A small helical binder against a DUF3892 domain protein

Our site has an arginine on one of its strands, a long, positively charged side chain among aromatic and hydrophobic neighbors. It belongs to a DUF3892 domain-containing protein from Cytophagales, and the binder is a 66-residue miniprotein. All the structures and binding outcomes we will see come from calculation, and none from measurement.

Here is the target: MARRQVKCTTKDSMKEVTHVGGQDNYGIRFYESEPDAIHHIENGIHTYFTYADGHQAEVNVVIINGRKHLRTSSDGTTRNNLSKLPDC

And here is the starting binder: MEEYIRLILTLVKNGVISPKSGRRVLEILVRKMEEAERQGPGPGPYSPYDILFSKALTQVLEEENQ

Predicted starting complex, target first:
């Protein structure tokens, strides 16, 4: 089970995150679709976090209007700090 | 390839994955190396070999969760 730092995201034209990328605690780089990351979180395969300005935030699966999305623990229901990460 | 073999051995030595799982990751890498070379460069700075390795390790971790 790896702990993955999400360092960048790919967004679509609607500014929705489509992919996450980064590096895990073993130094292994990853790049995967949002649905795959959701699957890995829900099945306990990996954990994901962001790190900015000295603050670490867990990435969780949330349901918004009946659809699964990735959100950080600092986002509440309305913010999307993942979409603000640099493009991969 | 040698870099990824060293990583696998380190993960096994540290108990992150079992020796059986380490052999499985290596098997996946060997089988898919030709496909990774065909894909060419992916988006961003990540090599296709890094991505193949992370996917192989993820697959093996899923198998261990069963």
């Amino acid at each position: 089970m790896a702990r993955r730092q999400v360092k960048c995201t790919t967004k679509d034209s609607m500014k929705e995150v489509t992919h996450v990328g980064g590096q895990d605690n073993y130094g292994i780089r990853f790049y995967e679709s949002e649905p795959d990351a959701i699957h890995h979180i829900e099945n306990g395969i990996h954990t994901y976090f962001t790190y900015a300005d000295g603050h670490q935030a867990e990435v969780n699966v949330v349901i918004i209007n009946g659809r699964k999305h990735l959100r950080t623990s600092s986002d509440g229901t309305t913010r999307n700090n993942l979409s603000k990460l640099p493009d991969c | 390839m040698e870099e990824y073999i060293r990583l696998i051995l380190t993960l096994v030595k540290n108990g992150v994955i079992s020796p059986k799982s380490g052999r499985r990751v290596l098997e996946i890498l060997v089988r898919k190396m030709e496909e990774a070379e065909r894909q060419g460069p992916g988006p961003g700075p990540y090599s296709p070999y890094d991505i193949l390795f992370s996917k192989a390790l993820t697959q093996v971790l899923e198998e261990e969760n069963q």

That arginine is target Arg29, and it forms a salt bridge with Asp50 in the binder's third helix, which runs on toward target His39 and Ile45. Binder Tyr46, in the preceding loop, lies against target Phe30 and Tyr31, while binder Leu11 and Val16 meet target Tyr26. Substitutions are always in the binder.

We begin with Gly44Leu, in the loop before the third helix, and the predicted effect is strongly negative. Gly44 has no lasting contact with the target, yet the variant cannot be placed with confidence. Perhaps the loop needs a backbone shape that glycine adopts easily.

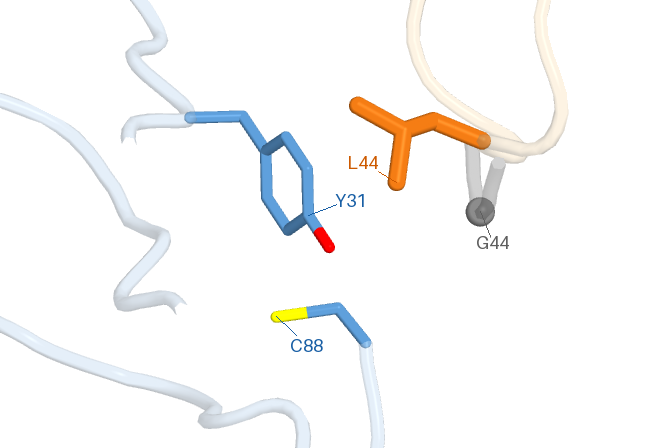
Gly44Leu near target Tyr31 and Cys88, with the old side chain gray, the new one orange and target residues blue, as in all the close-ups. Throughout, dashed lines are the polar contacts of just the one model drawn; some don't hold up in repeat predictions, and the text doesn't count them.

Next come Leu7Ile in the first helix and Asp50Tyr and Ile51Val in the third, for a large predicted loss. No reliable pose emerges. Leu7 only grazes the target, but tyrosine cannot replace the charge facing target Arg29, and valine offers target Phe30 and Tyr31 less surface. Either could contribute.

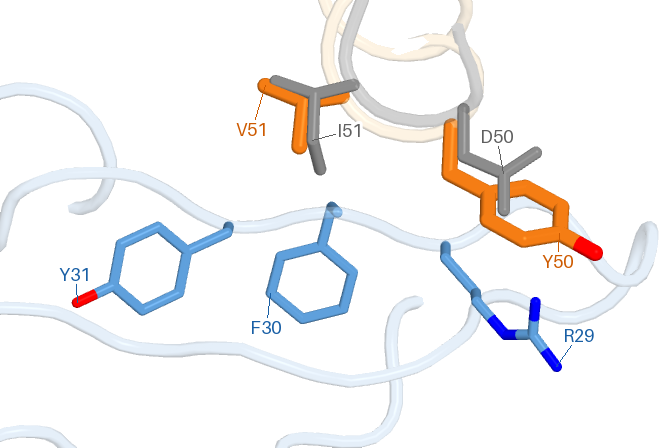
Asp50Tyr and Ile51Val, laid onto the earlier pose, with target Arg29, Phe30 and Tyr31.

The variant with Leu11Pro, Gly44Val and Ile51Thr ranks lower, and its placement is uncertain. Proline may disrupt the first helix where Leu11 meets target Tyr26, valine restricts the loop, and threonine brings a hydroxyl to an aromatic patch. We cannot separate these effects.

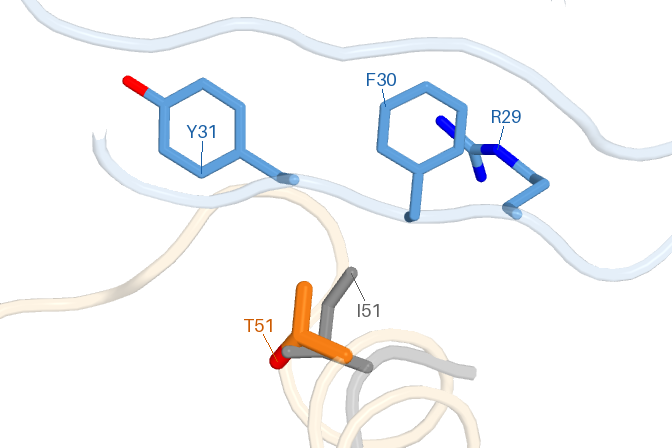
Ile51Thr beside target Arg29, Phe30 and Tyr31.

Leu7Ala with Lys20Glu, in the first and second helices, gives a large predicted gain and becomes the best design so far. Where Leu7 brushes target Tyr26 and Ile28, Ala7 settles against Ile28; position 20 has no steady contact before or after. The pose shifts: binder Glu3 pairs with target Arg29, Leu11 reaches target Ile28, and Asn14 meets target Tyr26. In exchange, binder Ile51, Phe53 and Ser54 lose contacts along target residues 28 to 30. A smaller side chain may let the first helix approach, though neither substitution is tested alone.

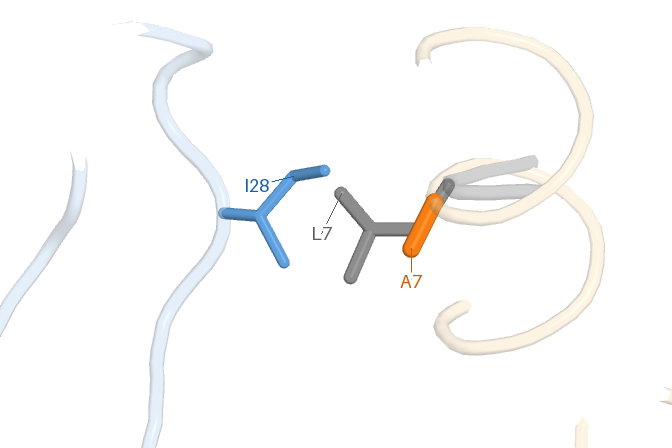
Leu7Ala and target Ile28, with the old binder laid onto the new pose.

Building on that, Ala7Lys, Tyr46Phe and Glu62Asp are together disfavored by the calculation. Lys7 leaves target Ile28. Phe46 keeps target Tyr31 and Cys88 but loses the tyrosine's other packing and its hydrogen bond to the backbone of target Gly22, suggesting that the hydroxyl anchors the ring. Asp62 retains the contacts with target His39 and Ile45, and the binder slips back toward its starting arrangement.

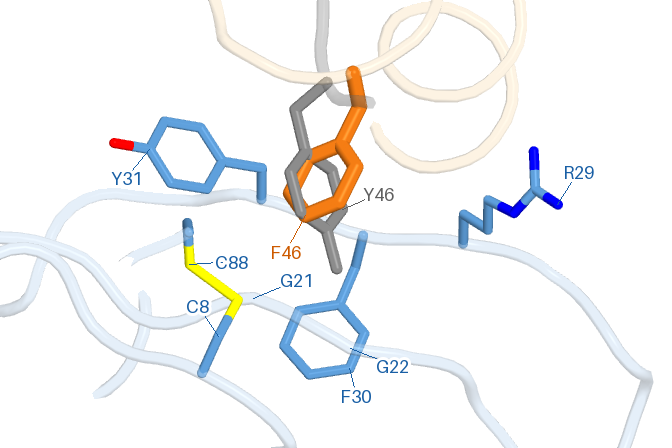
Tyr46Phe among target residues including Gly22, Arg29, Phe30, Tyr31 and Cys88.

Pro43Leu in the loop, with Ser54Gln and Glu62Gln in the third helix, ranks much lower. In the best design so far, Pro43 rests on target Tyr31, Ser54 hydrogen-bonds to target Glu32, and Glu62 to target His39. The variant has no dependable pose; a looser loop, crowding at 54 or the lost charge could each be responsible.

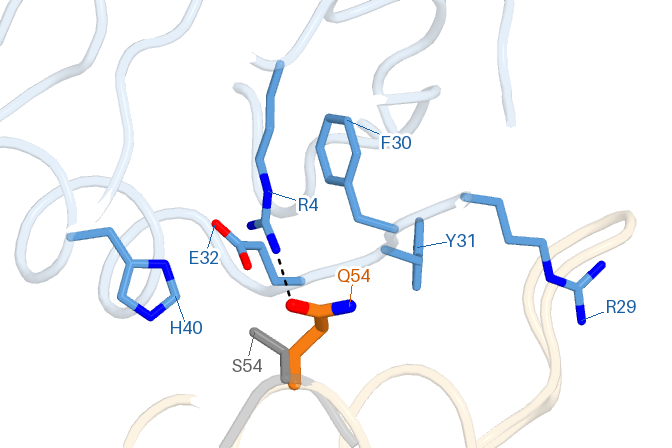
Ser54Gln with target Arg29, Phe30, Tyr31 and Glu32.

For Thr58Ser, midway along the third helix, the predicted effect is negative. Serine lacks threonine's methyl group but still packs and hydrogen-bonds with target His40, and binder Leu61 even picks up target Ile45. The contacts do not explain this result.

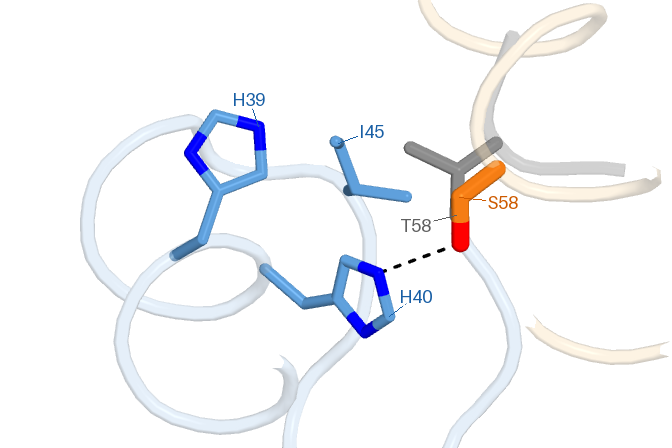
Thr58Ser near target His39, His40 and Ile45.

Glu3Lys, Asp50Asn and Leu61Asn bring a large predicted loss. Both acids form salt bridges with target Arg29 in the current pose, and this variant reverses one charge and neutralizes the other. It also makes a polar residue of Leu61, which touches target Met1. No convincing pose remains, plausibly because the arginine has lost its partners.

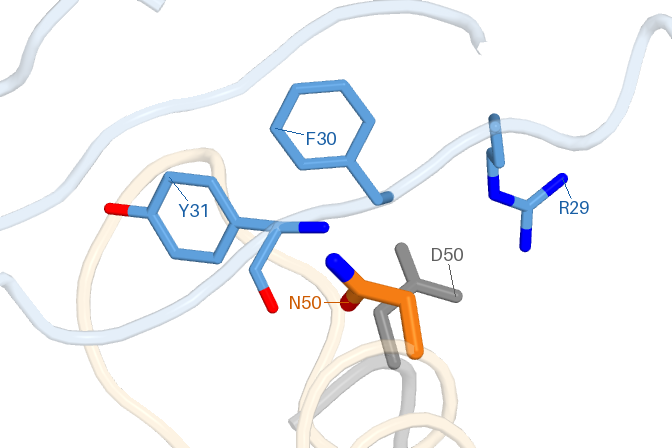
Asp50Asn, laid onto the earlier pose, with target Arg29, Phe30 and Tyr31.

Ile51Asn on its own is strongly disfavored. Ile51, early in the third helix, lies against target Tyr31, and with asparagine the model cannot confidently dock the binder. An amide is probably a poor replacement for branched hydrocarbon against that ring.

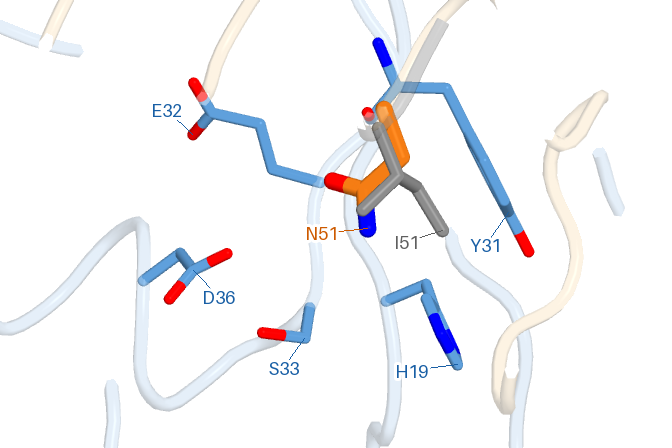
Ile51Asn, laid onto the earlier pose, near target Tyr31, Glu32 and Asp36.

With Glu62Gly, late in the same helix, the design ranks far lower and has no trustworthy pose. Glycine can supply neither the hydrogen bond to target His39 nor the packing on target Ile45, and it may also loosen the helix.

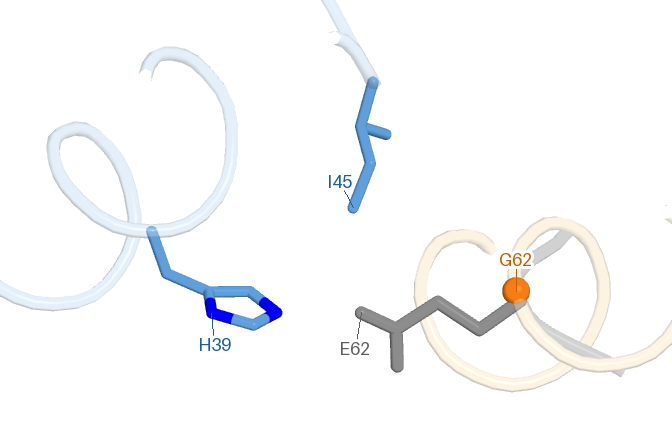
Glu62Gly, laid onto the earlier pose, with target His39 and Ile45.

Leu57Phe, also in the third helix, yields a predicted gain, and we carry it forward. Leucine makes no steady contact here, whereas phenylalanine reaches target Tyr26 and Ile28, a hydrophobic surface that seems to suit a broad ring. The pose moves again: binder Pro45, Ile51 and Phe53 engage target Tyr31, Phe30 and Ile28, respectively. Binder Ala7 and Leu11 leave Ile28, and the Glu3 salt bridge goes, so those contacts appear dispensable.

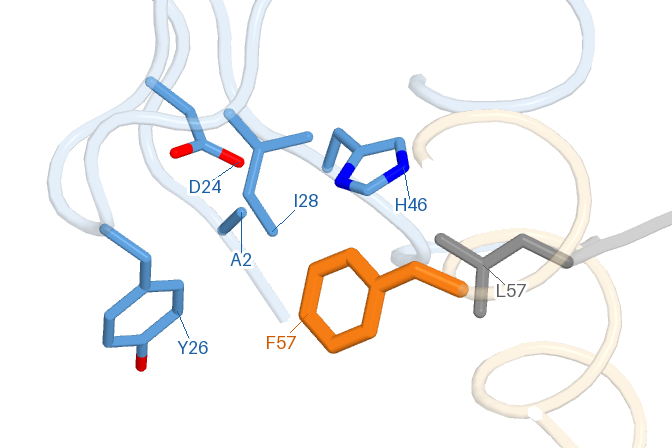
Leu57Phe with target Tyr26, Ile28 and His46.

Now Leu11Ala, Ile51Leu and Phe57Leu, for which the predicted effect is strongly negative. Alanine shortens the side chain on target Tyr26, Leu51 changes the shape facing target Phe30 and Tyr31, and Leu57 removes the ring just added. The pose becomes uncertain, so staying hydrophobic is apparently not enough.

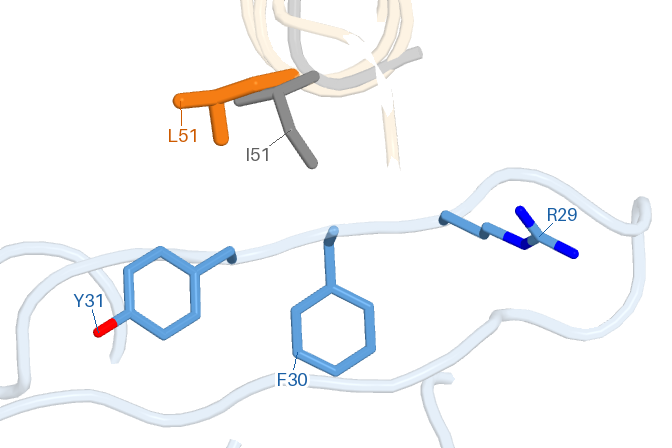
Ile51Leu, laid onto the earlier pose, with target Arg29, Phe30 and Tyr31.

Glu34Ala in the second helix, Gly42Gln in the loop and Thr58Ser together rank higher, giving a new best design so far. Positions 34 and 42 have no persistent target contacts in either form. Ser58 keeps threonine's hydrogen bonds, in this pose to target Arg4 and His46, but no longer packs on target His40. Binder Phe57 adds packing on target His46, and Glu62 on target His39. Since Thr58Ser alone was disfavored earlier, the gain may come from its companions or from the changed setting.

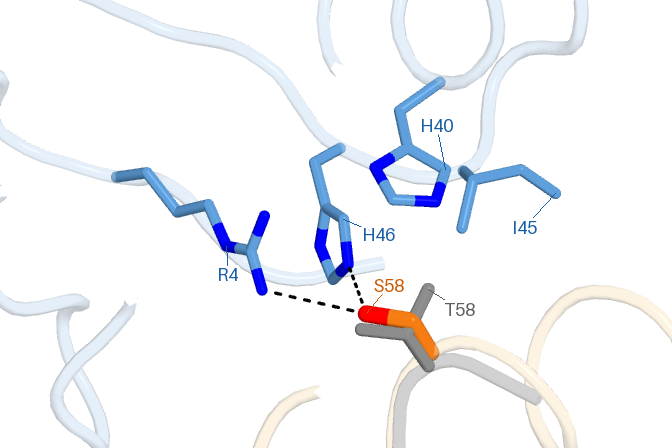
Thr58Ser with target Arg4, His40, Ile45 and His46.

The calculation strongly disfavors Leu11Phe, Pro45His and Glu62Leu, and finds no secure placement. These enlarge the side chain on target Tyr26, replace the proline on target Tyr31 and Cys88, and remove the hydrogen bond to target His39. No one of them can be singled out.

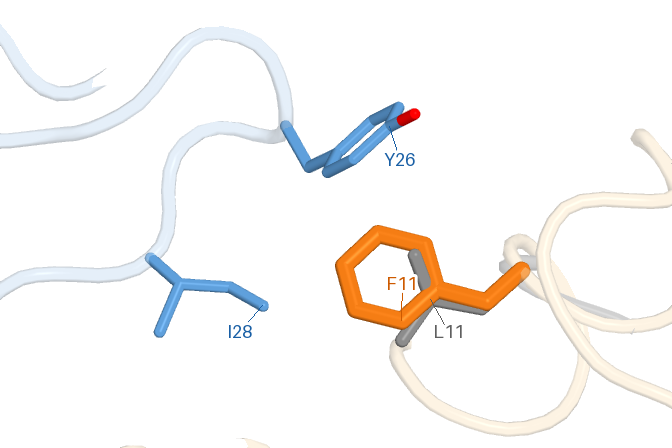
Leu11Phe, laid onto the earlier pose, with target Tyr26 and Ile28.

Pro45Phe, in the loop, produces a large predicted loss. Proline sits against target Tyr31 and Cys88, but phenylalanine lies on target Arg29 instead. New contacts appear, including a backbone hydrogen bond from binder Gly44 to target Cys88. However, binder Ile51 leaves target Phe30, Ser54 loses its bond to the Arg29 backbone, and Leu61 leaves target Ile45. Compact, rigid proline may help keep the third helix seated.

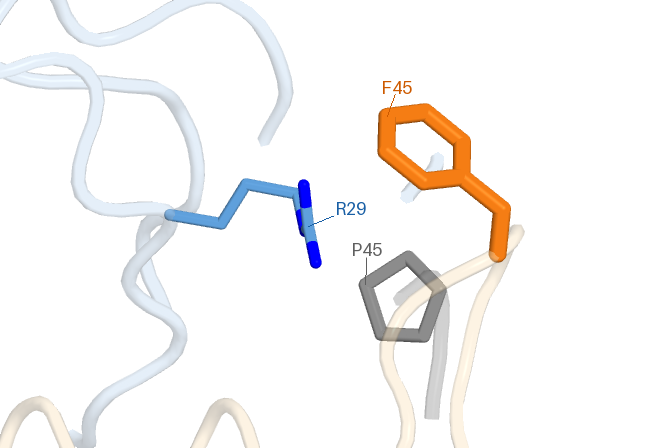
Pro45Phe and target Arg29, with the old binder laid onto the new pose.

Gly44Leu returns in this newer background and ranks far lower. Neither residue holds a contact with the target, so contacts offer no explanation. A backbone preference for glycine would fit both leucine variants and the one containing valine.

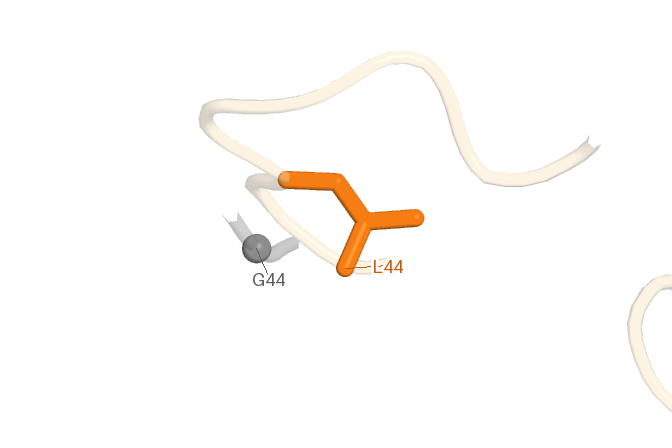
Gly44Leu, with the old binder laid onto the new pose and no target residue close enough to draw.

For Leu11Asn, Val16Pro and Ser54Arg, the predicted effect is strongly negative, with no credible pose. The first two alter the hydrophobic pair on target Tyr26. Ser54 fits against target Phe30 and bonds to the backbone of target Arg29, where a long, positive side chain would probably be crowded and repelled.

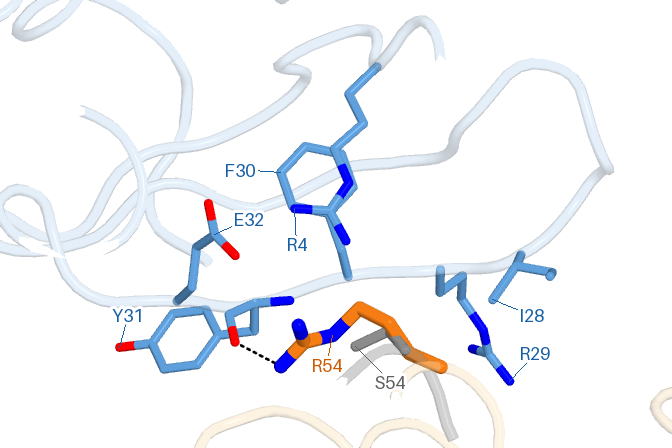
Ser54Arg among target residues including Arg4, Arg29, Phe30 and Glu32.

The best design overall therefore carries Leu7Ala, Lys20Glu, Glu34Ala, Gly42Gln, Leu57Phe and Thr58Ser. It ranks far above the start, and its interface is predicted with confidence.

Its sequence is: MEEYIRAILTLVKNGVISPESGRRVLEILVRKMAEAERQGPQPGPYSPYDILFSKAFSQVLEEENQ

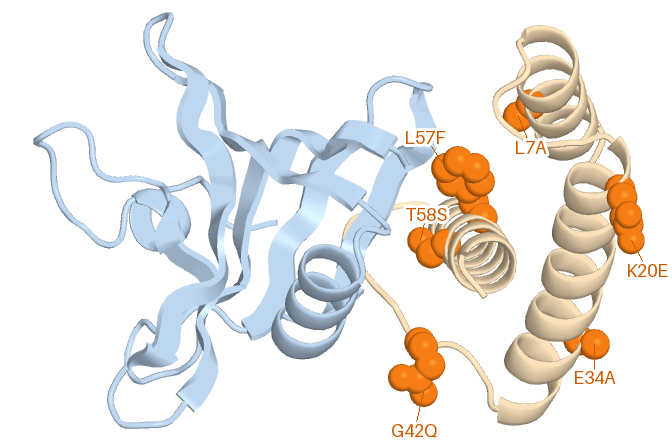
The final complex, with the target pale blue, the binder pale orange and side chains that differ from the start as orange spheres.

So what does this target want? The predictions favor a helix laid across its strands, with isoleucine at binder position 51 against target Phe30 and Tyr31, and phenylalanine at 57 against target Tyr26 and Ile28. They favor Glu62 beside target His39 and Ile45, and Gly44 and Pro45 in the loop. Single substitutions support each of these.

On less direct evidence, they favor an acid at binder position 50 for target Arg29, tyrosine at 46 for the target Gly22 backbone, and small hydroxyl side chains at 54 and 58. Binder Leu11, Val16, Phe53 and Leu61 supply further hydrophobic packing, and a small residue at 7 may help. The changes to avoid, by these calculations, are bulk at 44, 45 or 54, a polar side chain at 51, and removal of the acids at 50 and 62.